# Side-chain swaps in an antibody Fv modelled against a DUF2188 domain

The target was a DUF2188 domain-containing protein from Cupriavidus: MGSNLHVVPYGNGWDVIHEGARYAESHHATQQAAISAATALARRKKVDLLVHAPDGSVRTFGCNVGPDLSAIAG

The starting Fv, with VH and VL each numbered sequentially: VH: EVQLVESGGGLVKPGGSLRLSCAASGFTFSDYEMHWVRQAPGKGLEWVSSISDSGSDTYYADSVKGRFTISRDNSGNSLFLQMNSLRVEDTAVYYCARASATKKYGVNFYYIDNWGQGTLVTVSS VL: QSVLTQTPSASGTPGQRVTISCSGSRSLIGNNDVYWFQQFPGAAPQLLIYRNNKRPSGVPARFSGSKSDTSASLAISGLRSEDEAHYYCAADDHSRETEVFGGGTKVTVL

All structures and outcomes below came from computer prediction, and none was measured in the laboratory.

1. The variant VL N31R/N32Y came out behind the starting design in the prediction. VL R31 lay against target H27, as the asparagine had. VL Y32 kept the contact with target Y10 and added a hydrogen bond to target D15, but the backbone hydrogen bond between VL G30 and target N12 disappeared. The bulkier pair may have fitted this loop less well, although the cost could not be assigned to either swap. The starting design remained the parent.

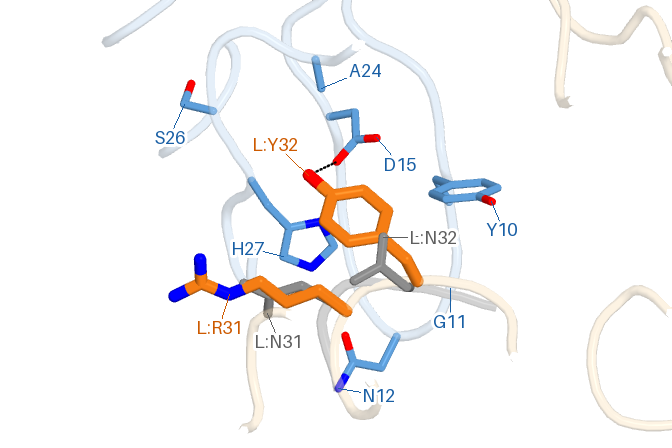
VL N31R/N32Y near target Y10, N12, D15 and H27, with old side chains in gray, new ones in orange and target residues in blue. Each close-up shows one of several predicted models, with close polar atoms joined by dashes; the text goes by what most predictions agree on, which may be fewer bonds.

2. With VH Y110Q and VL D93I, computed binding went down sharply. VH Y110 had rested against target R22, whereas VL D93 had only grazed target Y23. The variant could not be placed on the target with confidence, so its contacts were unknown. An aromatic ring offers arginine a broad, electron-rich face that glutamine lacks, which made the VH swap a plausible cause, though the VL swap also removed a negative charge.

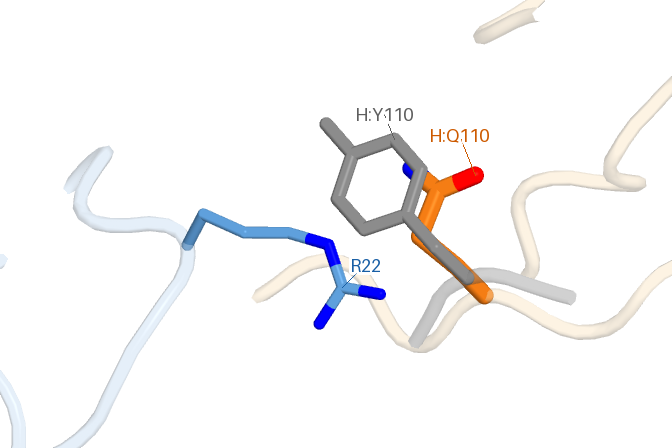
VH Y110Q beside target R22.

3. VH Y59Q/F109K gave a large predicted loss. In the parent, VH Y59 had covered target R22 and Y23, and VH F109 had leaned on target Y10. No reliable complex emerged once both rings were replaced. Flexible polar side chains were probably poor substitutes against these flat surfaces, and a lysine is costly to bury without an acidic partner.

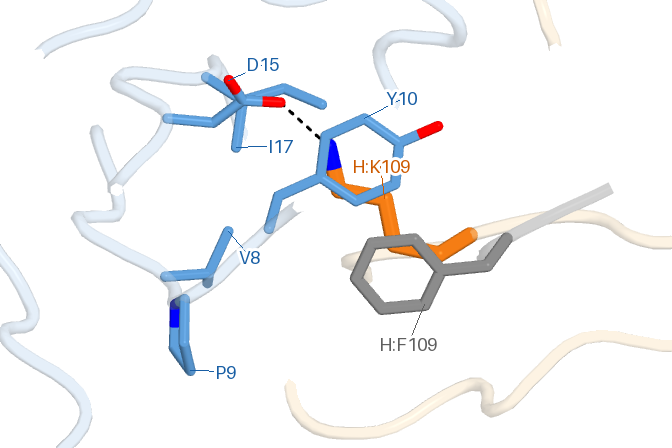
VH F109K with target Y10 and nearby V8, P9, D15 and I17.

4. The combination of VH V107P and VL D92E was a much poorer predicted binder. VH V107 had made a nonpolar contact with target V8, and VL D92 a salt bridge with target R22. The variant's binding mode was left uncertain. Glutamate preserved the charge, while proline restricts the backbone and removes its amide hydrogen, so distortion of CDR-H3 seemed the likelier explanation.

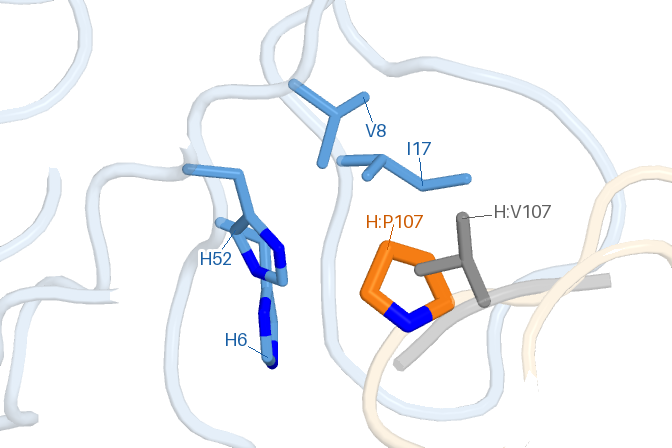
VH V107P among target H6, V8, I17 and H52.

5. Predicted binding was improved by VH Y59F and VL N32R. VH F59 covered target R22 and Y23 as the tyrosine had, suggesting that the hydroxyl was dispensable. VL R32, in CDR-L1, stayed against target Y10 and formed a new salt bridge with target D15. Arginine suited this spot chemically, since it can lie along a ring while presenting its charge to a carboxylate. The gain came even though VL G30 and D69 lost their hydrogen bonds to target N12 and VL D33 lost touch with target Y10. Neither swap was tested alone, and both passed into the new parent.

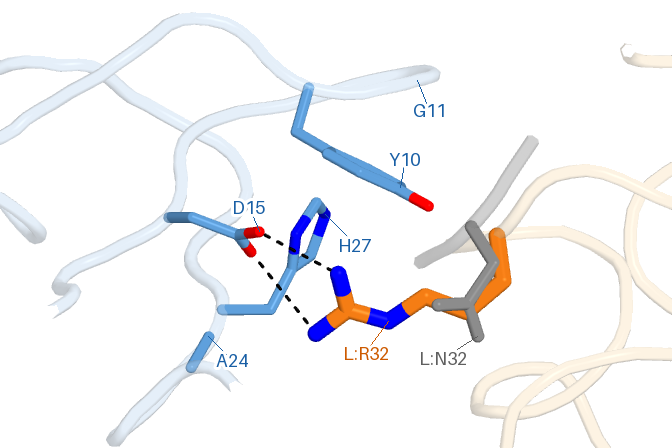
VL N32R with target Y10, G11 and D15.

6. Computed binding fell steeply for VH F59L with VL H94M. VH L59 still touched target Y23 but no longer reached R22. VL H94 had contacted target Y23 and hydrogen-bonded to the backbone of A24, whereas the methionine lay along A24, S26 and H27. Added contacts from VH V107 to target H6 and from VL D33 to target Y10 did not compensate. Weaker coverage of the target's R22–Y23 loop probably accounted for the loss.

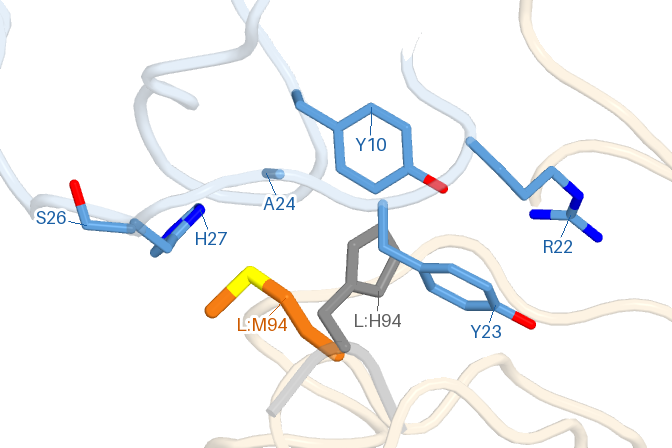
VL H94M near target Y23, A24, S26 and H27.

7. VL H94F/E97I was a poorer predicted binder than the parent. VL F94 gave up the hydrogen bond to target A24 and spread across Y23, A24, S26 and H27, while VL I97 touched target Y23 as the glutamate had. The hydrogen bonds to target N12 returned, as did the contact of VL D33 with target Y10, but the salt bridge from VL D92 to target R22 was lost. The broader contact surface may have been worth less than that charge pair and the acidic side chain at VL 97.

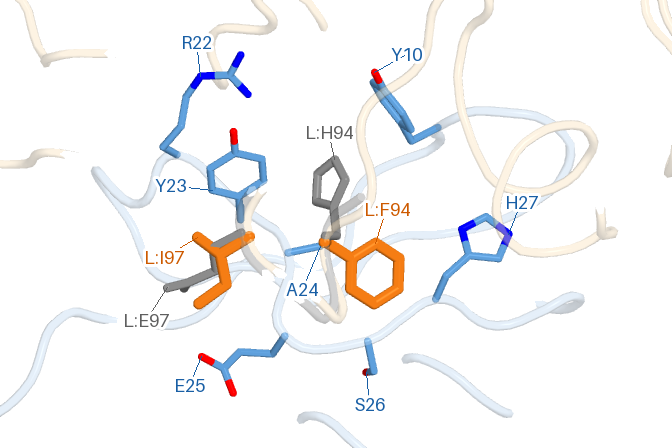
VL H94F/E97I beside target R22, Y23, A24, S26 and H27.

8. VL H94L/T98M produced a predicted gain. VL L94, in CDR-L3, packed against target Y23 and A24 without the histidine's hydrogen bond. VL M98, like the threonine before it, only brushed target Y23. In CDR-L1, VL D33 regained contact with target Y10 and formed a backbone hydrogen bond to it. Compact leucine may have filled the space without straying toward target S26 and H27, as methionine and phenylalanine had, although its effect could not be separated from that of VL T98M. Both swaps were kept, and this variant became the parent.

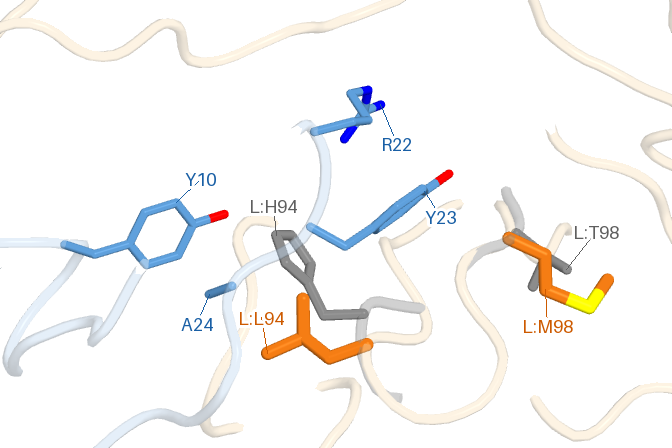
VL H94L/T98M with target Y10, R22, Y23 and A24.

9. The variant VL R32N/M98R came out far behind in the prediction. The first swap removed the arginine that had lain on target Y10 and paired with D15. The second put a positive charge at a position that had scarcely touched target Y23. No dependable pose was obtained. Because the starting design had bound in the model with VL N32, the reversion alone seemed an incomplete explanation, and VL R98 may have disturbed the acidic residues around target R22.

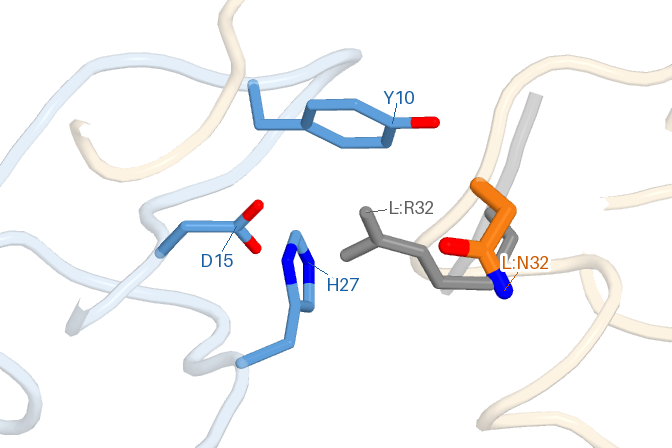
VL R32N near target Y10, D15 and H27, with the variant laid onto the parent's pose.

10. Predicted binding was greatly reduced by VH E33R/Y105N. VH E33 had packed against target R22 and formed a salt bridge with it. VH Y105 had contacted target V8, P9 and H52, with a backbone hydrogen bond to H52. The prediction did not settle on a trustworthy arrangement. Placing arginine opposite arginine would turn attraction into repulsion, a likely source of the loss, although removing the ring could have contributed.

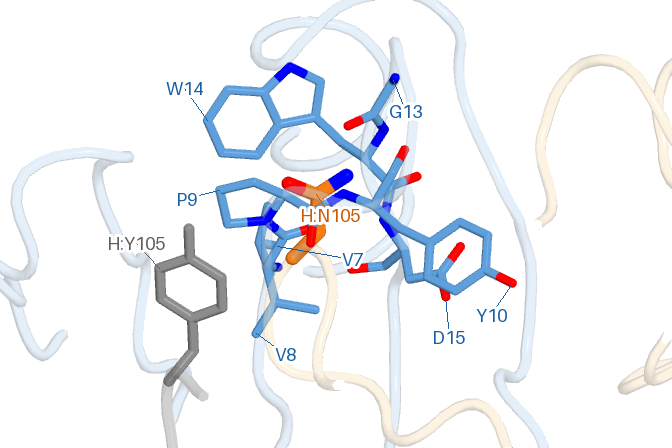
VH Y105N near target V8, P9 and Y10, with the variant laid onto the parent's pose.

11. A large predicted loss followed VH F59I/F109L. VH I59 retained target Y23 but lost R22, just as leucine had in variant 6. VH L109 made no consistent contact with the target, where phenylalanine had met Y10. Both replacements were hydrophobic, so the result suggested that these sites needed the reach and flat shape of a ring.

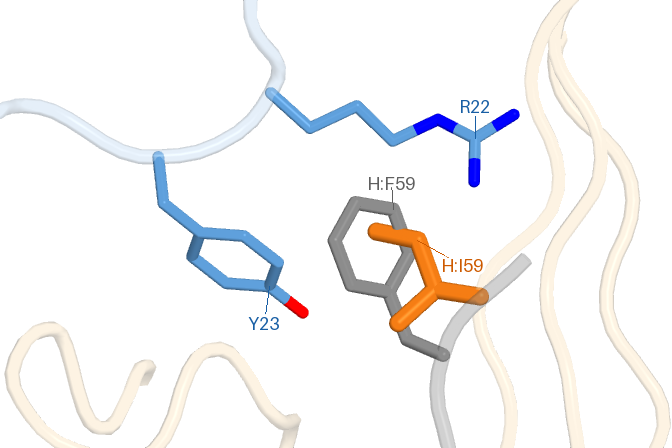
VH F59I beside target R22 and Y23.

12. VH V107Y with VL R32K was a far poorer predicted binder. VL K32 preserved both the contact with target Y10 and the salt bridge with D15. VH Y107 kept target V8 and extended to I17, but the Fv shifted on the target and VL D33 lost its backbone hydrogen bond to Y10. The tyrosine may have been too large for the space that valine had occupied, though lysine might also have been an imperfect replacement for arginine.

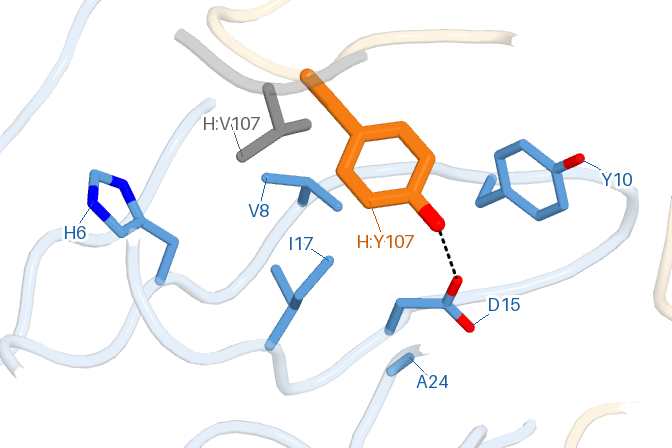
VH V107Y among target H6, V8, Y10 and I17.

13. For VH Y110E with VL D33L, computed binding dropped substantially. VH E110 stayed against target R22 and gained a salt bridge to it. VL L33 kept the aspartate's packing and backbone hydrogen bond with target Y10. Elsewhere in CDR-H3, however, VH Y105 lost target P9 and VH V107 lost target V8. Target R22 was already paired with VH E33, VL D92 and VL E99, so another carboxylate may have crowded like charges together and unsettled the loop. A cost from the VL swap could not be excluded.

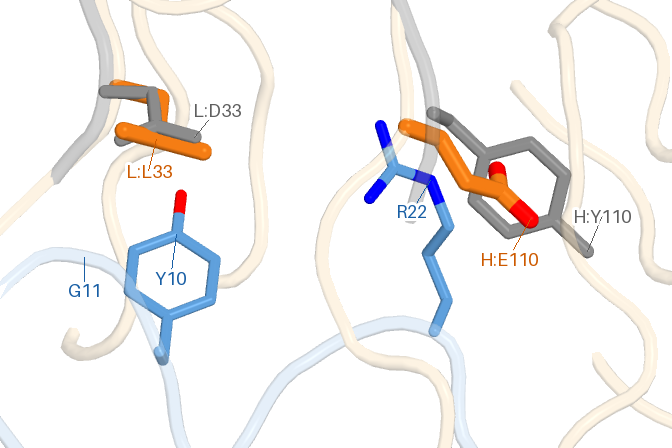
VH Y110E and VL D33L with target Y10, G11 and R22.

14. Predicted binding was essentially unchanged by VH Y105F and VL N31T. VH F105 touched only target P9, giving up the contacts with V8 and H52 and the backbone hydrogen bond. VL T31 met target H27 as the asparagine had. The tyrosine's wider contacts apparently contributed less than their extent suggested, unless the threonine offset their loss. The parent was retained.

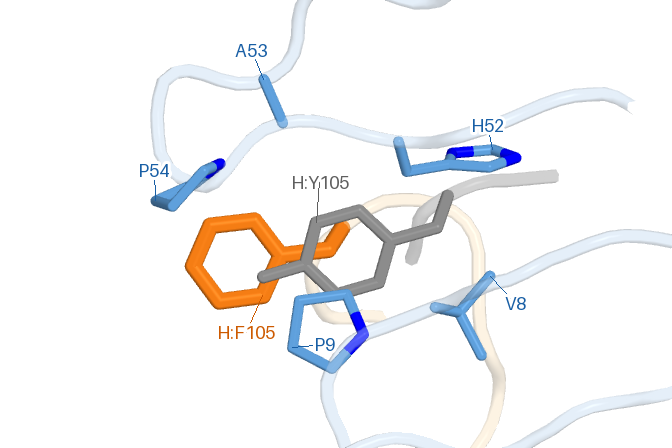
VH Y105F near target V8, P9, H52 and P54.

15. VH Y105T with VL N31R fell well behind the parent in the prediction. VH T105 only skimmed target H6, H52 and V58 and no longer met P9, while VL R31 remained against target H27. The Fv moved, bringing VH V107 onto target H6 and I17, and VL D33 exchanged its backbone hydrogen bond with target Y10 for a bond to the backbone of G11. Either swap might have caused the shift. VL N31R had also been present in the predicted loss of variant 1, which cast some suspicion on it.

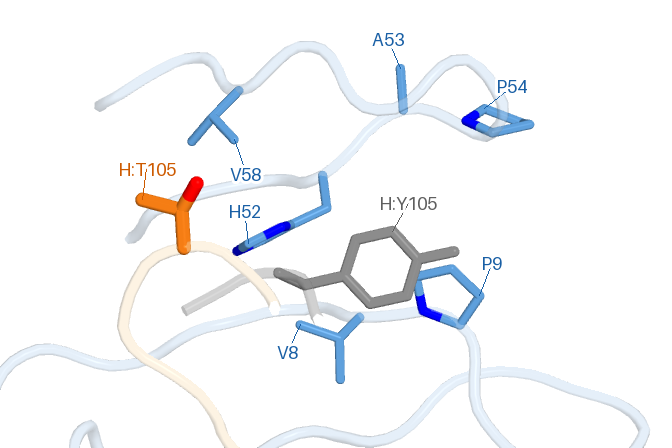
VH Y105T near target V8, P9, H52 and V58.

16. VH Y105S with VL D92E came out about level with the parent in the prediction. VH S105 kept only the contact with target P9. VL E92 maintained the salt bridge with target R22 and also touched Y23. A ring at VH 105 therefore appeared unnecessary in this setting, and the tolerance of VL D92E pointed further toward the proline as the problem in variant 4. Neither swap was carried forward.

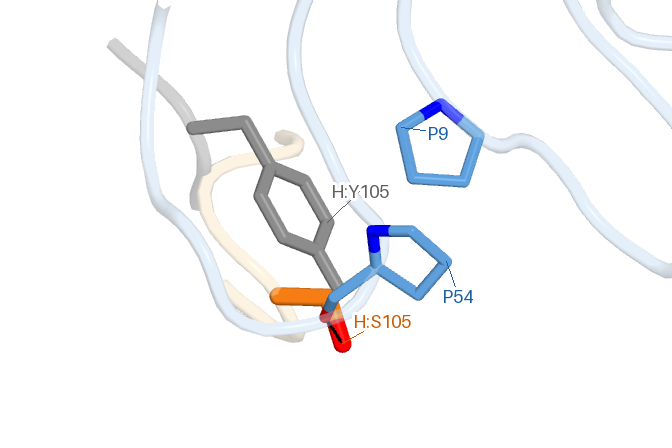
VH Y105S beside target P9 and P54, with the parent laid onto the variant's pose.

Variant 8 was the best design overall, carrying VH Y59F and VL N32R/H94L/T98M. It was a far better predicted binder than the starting Fv, and its interface was modelled with confidence.

Its sequence was: VH: EVQLVESGGGLVKPGGSLRLSCAASGFTFSDYEMHWVRQAPGKGLEWVSSISDSGSDTFYADSVKGRFTISRDNSGNSLFLQMNSLRVEDTAVYYCARASATKKYGVNFYYIDNWGQGTLVTVSS VL: QSVLTQTPSASGTPGQRVTISCSGSRSLIGNRDVYWFQQFPGAAPQLLIYRNNKRPSGVPARFSGSKSDTSASLAISGLRSEDEAHYYCAADDLSREMEVFGGGTKVTVL

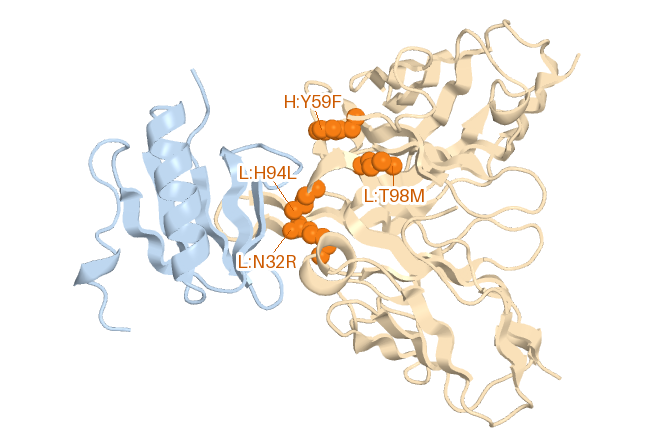
The whole final complex, with the target in pale blue, the Fv in pale orange and the side chains that differ from the start as orange spheres.

The predictions favored a binder that surrounded target R22 with both charge and rings: acidic side chains at VH 33, VL 92 and VL 99, and aromatic ones at VH 59 and VH 110. Next to these, leucine at VL 94 suited target Y23 and A24, with VL E97 also resting on Y23. A second patch centered on target Y10, where the favored arrangement was phenylalanine at VH 109, a backbone hydrogen bond from VL 33 and an arginine at VL 32 that also paired with target D15. A small nonpolar residue at VH 107 suited target V8. VH 105 accepted tyrosine, phenylalanine or serine, each touching target P9, and the hydrogen bonds to target N12 appeared expendable.

Because swaps came in pairs, the cautions were inferences. The predictions disfavored replacing the rings at VH 59, 109 and 110, placing positive charge near target R22, and putting proline or a bulky ring at VH 107. Arginine at VL 31 and methionine or phenylalanine at VL 94 also appeared only in poorer predicted binders. An added contact, even a salt bridge, did not assure a predicted gain when contacts elsewhere gave way.